The target was a CENP-V/GFA domain-containing protein from a sordariomycete fungus: MATEQPRHDSSGSKDEAFTAVCHCGRVRVELPSKPTSLLECHCTVCYKYGALWAYFQRNDVVVTTASDTTLQAYIREDADCGLSFNRCGHCGCMMFWRGERTYAEGPYAGLEHKMGVNCRMLPKGEIEGIAKRVTKGPGN

The starting design was an 82-residue minibinder: MSLPETYREVFNAEDWEEFERLMLEAVRIRLEGLPEEAQEEALAEVRRVIRSMPPEPGPQGHAGEVQEEVDRIVEEARRRNQ

In silico complex, binder last:
């Protein structure tokens, strides 16, 4: 049944304010709330992406793509890493990273993974003033 | 905090510094009762393991691998001191 009320689009302006969008508009990442801190990771992968990560529980984030587009994942090949970096398959914007490993046993079994959303994909005015910190990764 | 609560916070850590701090807290709980020198030695080894992980924006990609090494370290410390 077609909805006679469009999906509350007039009342959904809040969702647009916290949605990361790639340059071409095909990939959208809807956040549950405004990011409260940004992480600039200087590992060699993240440095090359120039990303500003904010962390959310995976199930609280809604990722959508246009029907003519796919997300493309990169997992670094120079180390044994469990994270994927996901970009728009059309315009190439880096949208988020997420953990790919699952744990059947032990203290992490059944826990929901977090993901890092690239807040450069939010409107620039939405991230101004958010505290930013830099990390170089483990052992720094 | 209880050990299960500490592990949930470890898994939710947003950077490696927070992950390390929380993991060391978990290890201190597990080593309670061992000689102080044995505890310090195990903690130092755990720190070395964490710091050897590939650099990534967040620790969740390696939490299970780190946990396996931590379990081995704790188990050996207990065996050597009991």
């Amino acid at each position: 049944m077609a909805t006679e009320q469009p999906r509350h689009d007039s009342s959904g302006s809040k969702d647009e304010a916290f949605t990361a969008v790639c340059h071409c508009g095909r990939v959208r990442v809807e956040l549950p709330s405004k990011p409260t801190s940004l992480l600039e990771c200087h590992c060699t992968v993240c440095y090359k992406y120039g990303a500003l990560w904010a962390y959310f529980q995976r199930n609280d984030v809604v990722v959508t793509t246009a029907s003519d587009t796919t997300l493309q994942a990169y997992i670094r090949e120079d180390a044994d890493c469990g994270l994927s970096f996901n970009r728009c398959g059309h315009c190439g914007c880096m949208m988020f990273w997420r953990g790919e490993r699952t744990y059947a046993e032990g203290p992490y079994a059944g826990l929901e993974h977090k993901m890092g959303v690239n807040c450069r994909m939010l409107p620039k005015g939405e991230i101004e003033g958010i505290a930013k910190r830099v990390t170089k990764g483990p052992g720094n | 905090m209880s050990l299960p609560e500490t592990y949930r916070e470890v898994f939710n850590a947003e950077d490696w510094e927070e992950f390390e701090r929380l993991m060391l807290e978990a290890v201190r709980i597990r080593l309670e009762g061992l000689p102080e020198e044995a505890q310090e030695e195990a903690l130092a080894e755990v720190r070395r393991v964490i710091r050897s992980m590939p650099p990534e924006p967040g620790p969740q990609g390696h939490a299970g691998e780190v946990q396996e090494e931590v379990d081995r370290i704790v188990e050996e410390a207990r065996r050597r001191n009991q």

The site spanned strands and loops of the target. The binder's first helix lay against target Y103, P107, Y108, L111 and H113, and its E14 and D15 paired with target K114 and R133. A long binder loop ran past target C43, R76, C81, L83 and W97 into the fourth helix, near target D80 and R101. All structures were computed, and the effect of each replacement was inferred from them rather than measured. Each mutant was built on the incumbent, the best design so far.

Under R8→N, E14→S, G61→N and E65→D, the interface was predicted to become far weaker. No reliable pose emerged. R8 had rested on target L111, E14 and E65 had formed salt bridges with target K114 and R101, and the G61 backbone had bonded to that same R101. Shorter side chains may have fallen short of their partners, but no single cause could be identified.

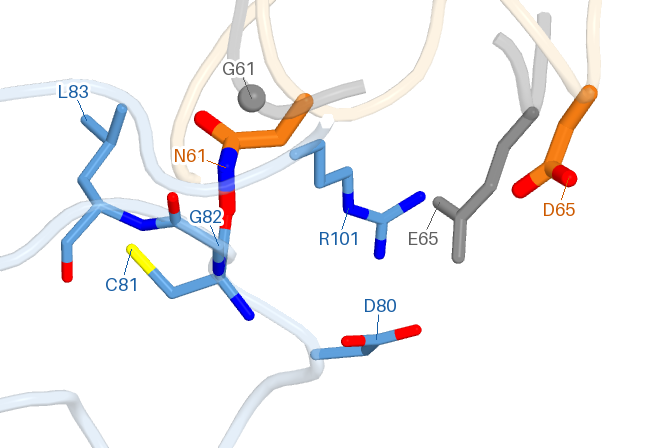
G61→N and E65→D near target D80, C81 and R101, with old side chains gray, new ones orange and target residues blue. In every panel, a dashed line is a polar contact in that particular model; the text follows the consensus of the predictions, so the two can differ.

Should F11→I, P55→D, E56→M and H62→Y be made, recognition was expected to improve. I11 kept the phenylalanine's hydrophobic partners, and D55 added a hydrogen bond to the backbone of target T44. M56 lay on target L83, plausibly a better neighbour for methionine than for a charge, while Y62 bonded to the backbones of target D80 and C81. The credit could not be divided, and all four entered the incumbent.

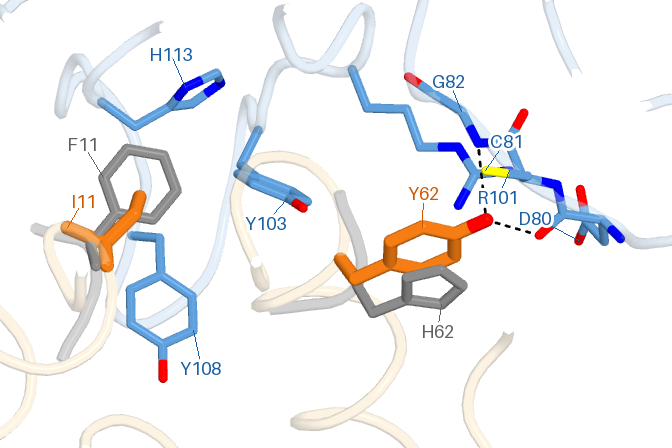
F11→I and H62→Y with target D80, C81, Y103, Y108 and H113.

G64→F yielded a binder predicted to grip less firmly than the incumbent. The ring settled against target Y103 and Y108, but the glycine's backbone hydrogen bond to Y103 disappeared, as did binder I11's contact with it. Bulk here probably disturbed a close backbone approach, and glycine stayed.

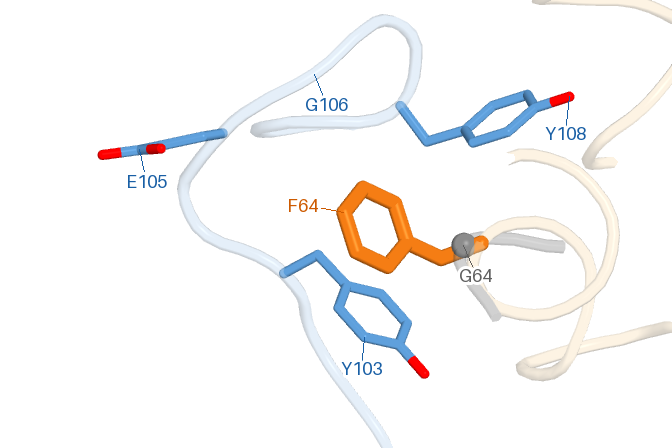
G64→F beside target Y103 and Y108.

In the Y7→K, D55→A mutant, the modelled interaction was greatly weakened, leaving no dependable pose. Y7 had covered target P107 and Y108, a surface better suited to a ring than a charge, and alanine could not make D55's side-chain bond to the backbone of target T44. Either loss might have been responsible.

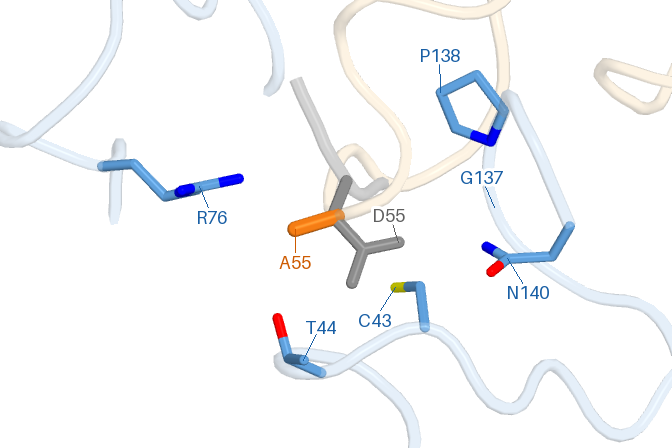
D55→A near target C43, T44 and R76, with the mutant laid onto the incumbent's pose.

With E14→Y, the binder's predicted hold was weaker. Tyrosine kept contact with target Y55 and reached L39, but gave up the salt bridge to target K114. The charge pair was apparently worth more than the added packing.

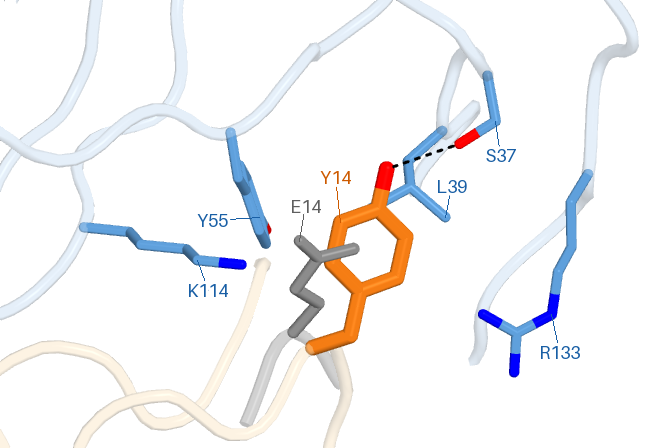
E14→Y among target L39, Y55, K114 and R133.

Under E65→R, the computed interface became stronger. The glutamate had formed a salt bridge with target R101 and a hydrogen bond with Y103, whereas arginine only grazed target A79 and D80, so the new contacts hardly explained the gain. In the starting design, however, E65 had sat close to the negative target D80, and relief of that repulsion may have helped. R65 joined the incumbent.

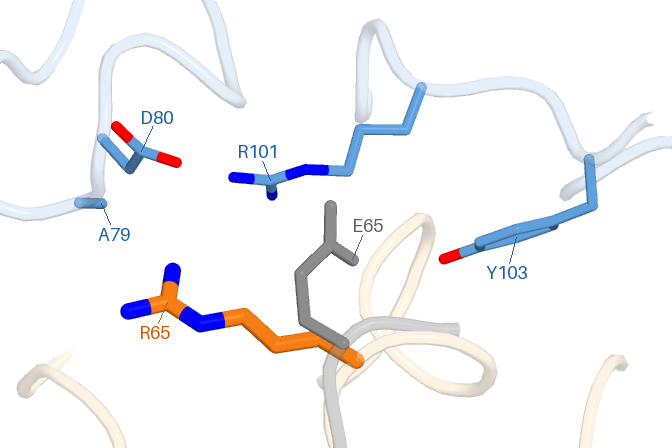
E65→R near target A79, D80, R101 and Y103.

Should V10→T and Q67→E be made, recognition was predicted to continue essentially unaltered. T10 traded valine's packing on target Y108 for a hydrogen bond, while E67 lost glutamine's bond to that residue but still lay on it and P107. The changes may have offset each other, and the incumbent stood.

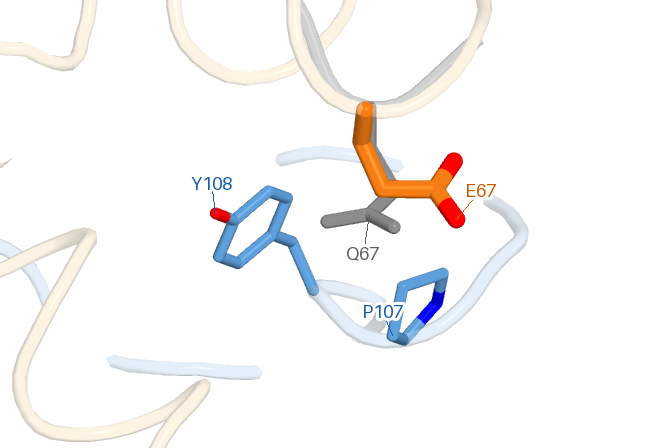
Q67→E against target P107 and Y108.

Y7→F, W16→Y, Q60→F and A63→K yielded a binder expected to grip far less firmly. F7 and Y16 kept their predecessors' partners, and F60 extended its packing to target Y55 and L83. K63 lost alanine's contact with target Y108, and its backbone bonded to target D80 instead of Y103. Crowding around binder positions 60 and 63 was one possible cause, though none was isolated.

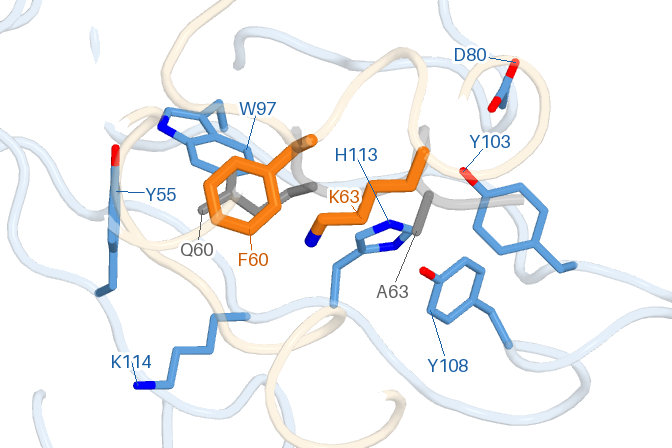
Q60→F and A63→K with target Y55, D80, W97, Y103, Y108 and H113.

In the Y62→F mutant, the predicted interaction was preserved. By then the tyrosine only rested on target A79, and phenylalanine did likewise while also touching D78. The hydroxyl seemed dispensable, but without a gain Y62 remained.

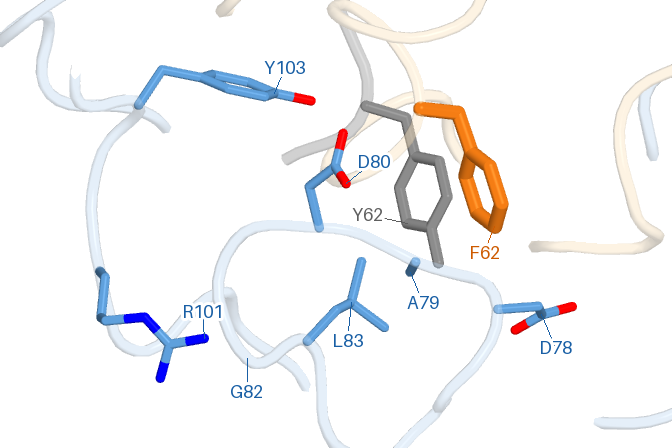
Y62→F near target D78, A79 and D80.

With I11→L, the modelled hold was weaker. Leucine touched target Y108, L111 and H113, as isoleucine had, and Y103 besides. The contacts did not account for the loss, although the different branching of these isomers may have altered the fit.

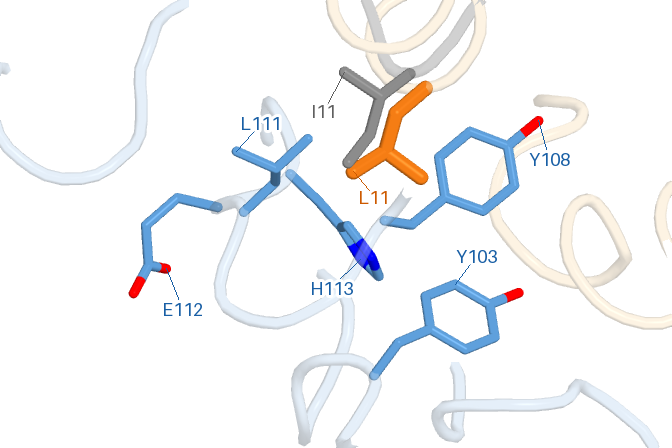
I11→L among target Y103, Y108, L111 and H113.

Under V10→I, I11→M, P57→M and A63→Q, the interface was predicted to be neither stronger nor weaker. I10 stayed on target Y108, M11 added Y103, and M57 added L83 to the proline's hydrophobic surroundings. Q63 kept the backbone bond to target Y103 and gained a hydrogen bond to H113. These larger side chains were tolerated together, but none was adopted.

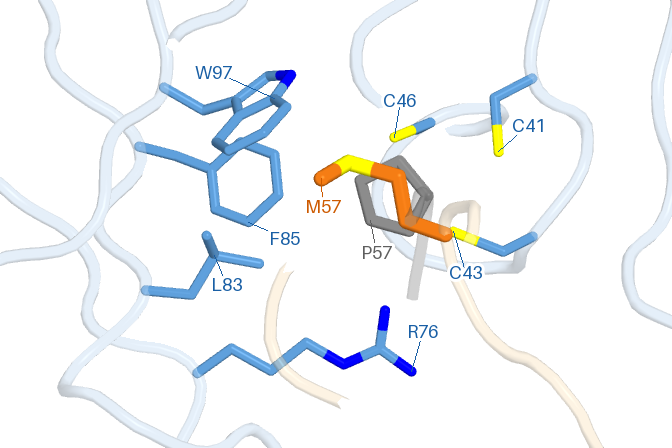
P57→M among target C41, C43, C46, L83, F85 and W97.

Should R65→Y be made, recognition was expected to stay about the same. Tyrosine, like arginine, merely brushed target D80. Since a neutral residue served as well, the earlier gain probably came from removing glutamate more than from adding positive charge. The incumbent kept R65.

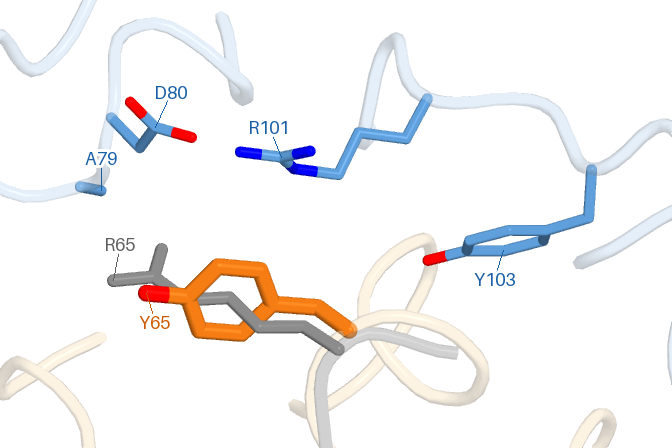
R65→Y near target A79, D80 and R101.

E17→D and P59→G yielded a binder predicted to grip more firmly. Binder position 17 had no lasting target contact in either form, but G59 gained a backbone hydrogen bond to target Y103. Binder Q60 also formed a backbone bond with target C81, and binder E14 a salt bridge with target R133. Glycine, which has the amide hydrogen and flexibility that proline lacks, may have let the loop settle, though it was not tested alone. Both replacements were carried forward.

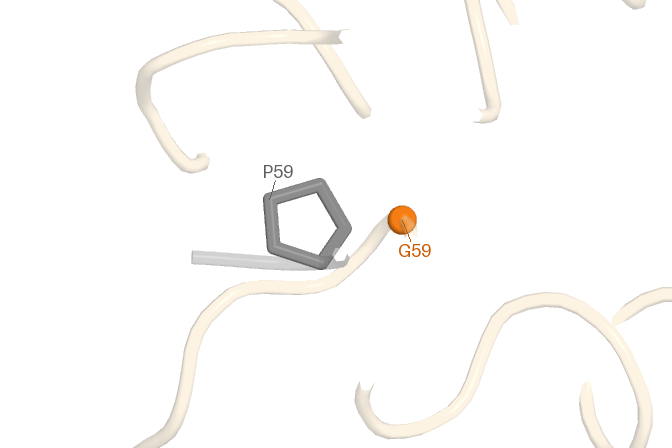
P59→G, with no target residue close enough to be drawn.

In the I11→Q, N12→H, W16→Y, Y62→L mutant, the computed interaction was severely weakened, and the binder could not be placed with confidence. Glutamine made a hydrophobic contact position polar. N12 had bonded to the backbones of target E112 and K114, W16 had covered target K136 to P138, and Y62 had come to rest on P138. Any of these changes could have contributed.

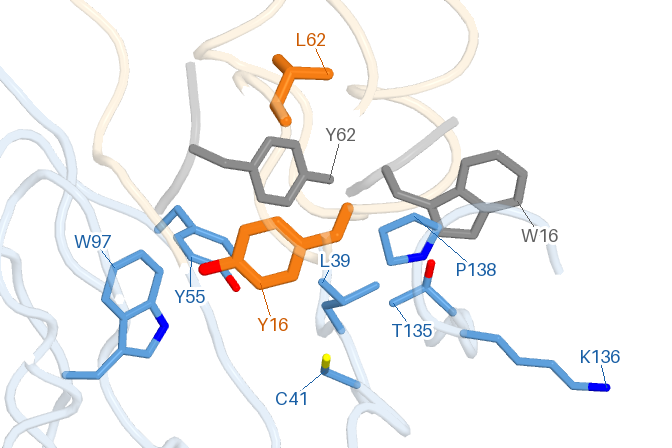
W16→Y and Y62→L with target Y55, T135, K136 and P138, the mutant laid onto the incumbent's pose.

With I11→L and Q60→Y, the predicted hold was weaker. L11 lost contact with target H113. Y60 lay on target L83 and W97 and kept a bond to the G99 backbone, but lost glutamine's hydrogen bonds to target C81, H113 and K114. An amide seemed better suited to these polar partners, yet leucine had already scored a setback alone, so tyrosine's share was uncertain.

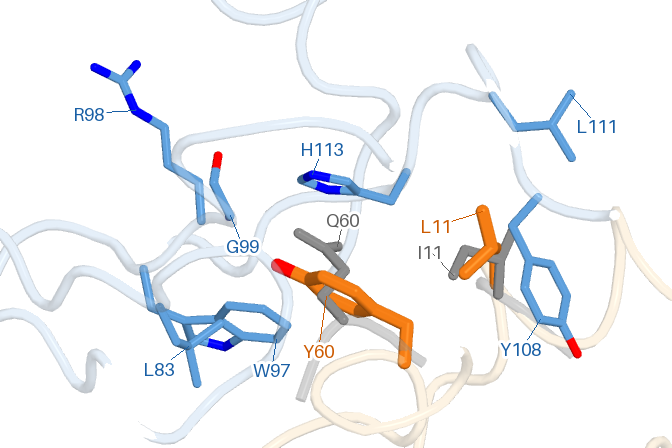
Q60→Y and I11→L with target L83, W97, G99, Y108 and H113.

Under G64→K, the modelled interface became far weaker. The glycine backbone had bonded to target D80 and Y103, whereas lysine found no stable partner and the pose shifted. Binder I11 left target Y103, and binder M56 left target D78 and A79. Together with the phenylalanine result, this suggested little room for a large side chain.

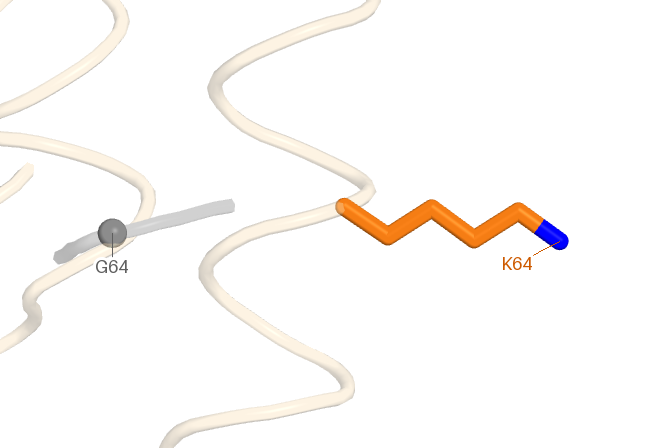
G64→K with the incumbent laid onto the mutant's pose and no target residue close enough to be drawn.

The best design carried F11→I, E17→D, P55→D, E56→M, P59→G, H62→Y and E65→R, and was predicted to bind far better than the start, with a confidently modelled interface: MSLPETYREVINAEDWDEFERLMLEAVRIRLEGLPEEAQEEALAEVRRVIRSMPDMPGGQGYAGRVQEEVDRIVEEARRRNQ

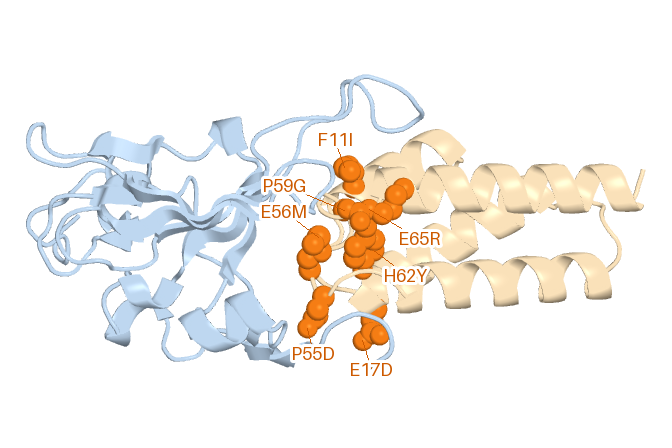
The whole final complex, with the target pale blue, the binder pale orange and side chains that differ from the start as orange spheres.

For this target, the predictions favored hydrophobic binder residues on the patch around target Y108, with Y7 at its edge and isoleucine rather than leucine at 11. They favored glutamate at binder 14, facing target K114 and R133, and glycine at binder 64, whose backbone bonded to target D80 and Y103. Binder 65 did better with arginine or tyrosine than with glutamate, and 62 accepted either tyrosine or phenylalanine.

Support for the rest came only from grouped replacements and modelled contacts. It pointed to binder N12, D55 and Q60 as polar partners for the target backbone, M56 and a flexible G59 in the loop, a nonpolar residue at 57 against target W97, and W16 over target P138. The predictions argued most clearly against bulk at 64, glutamate beside target D80, and exchanging a salt bridge at 14 for aromatic packing.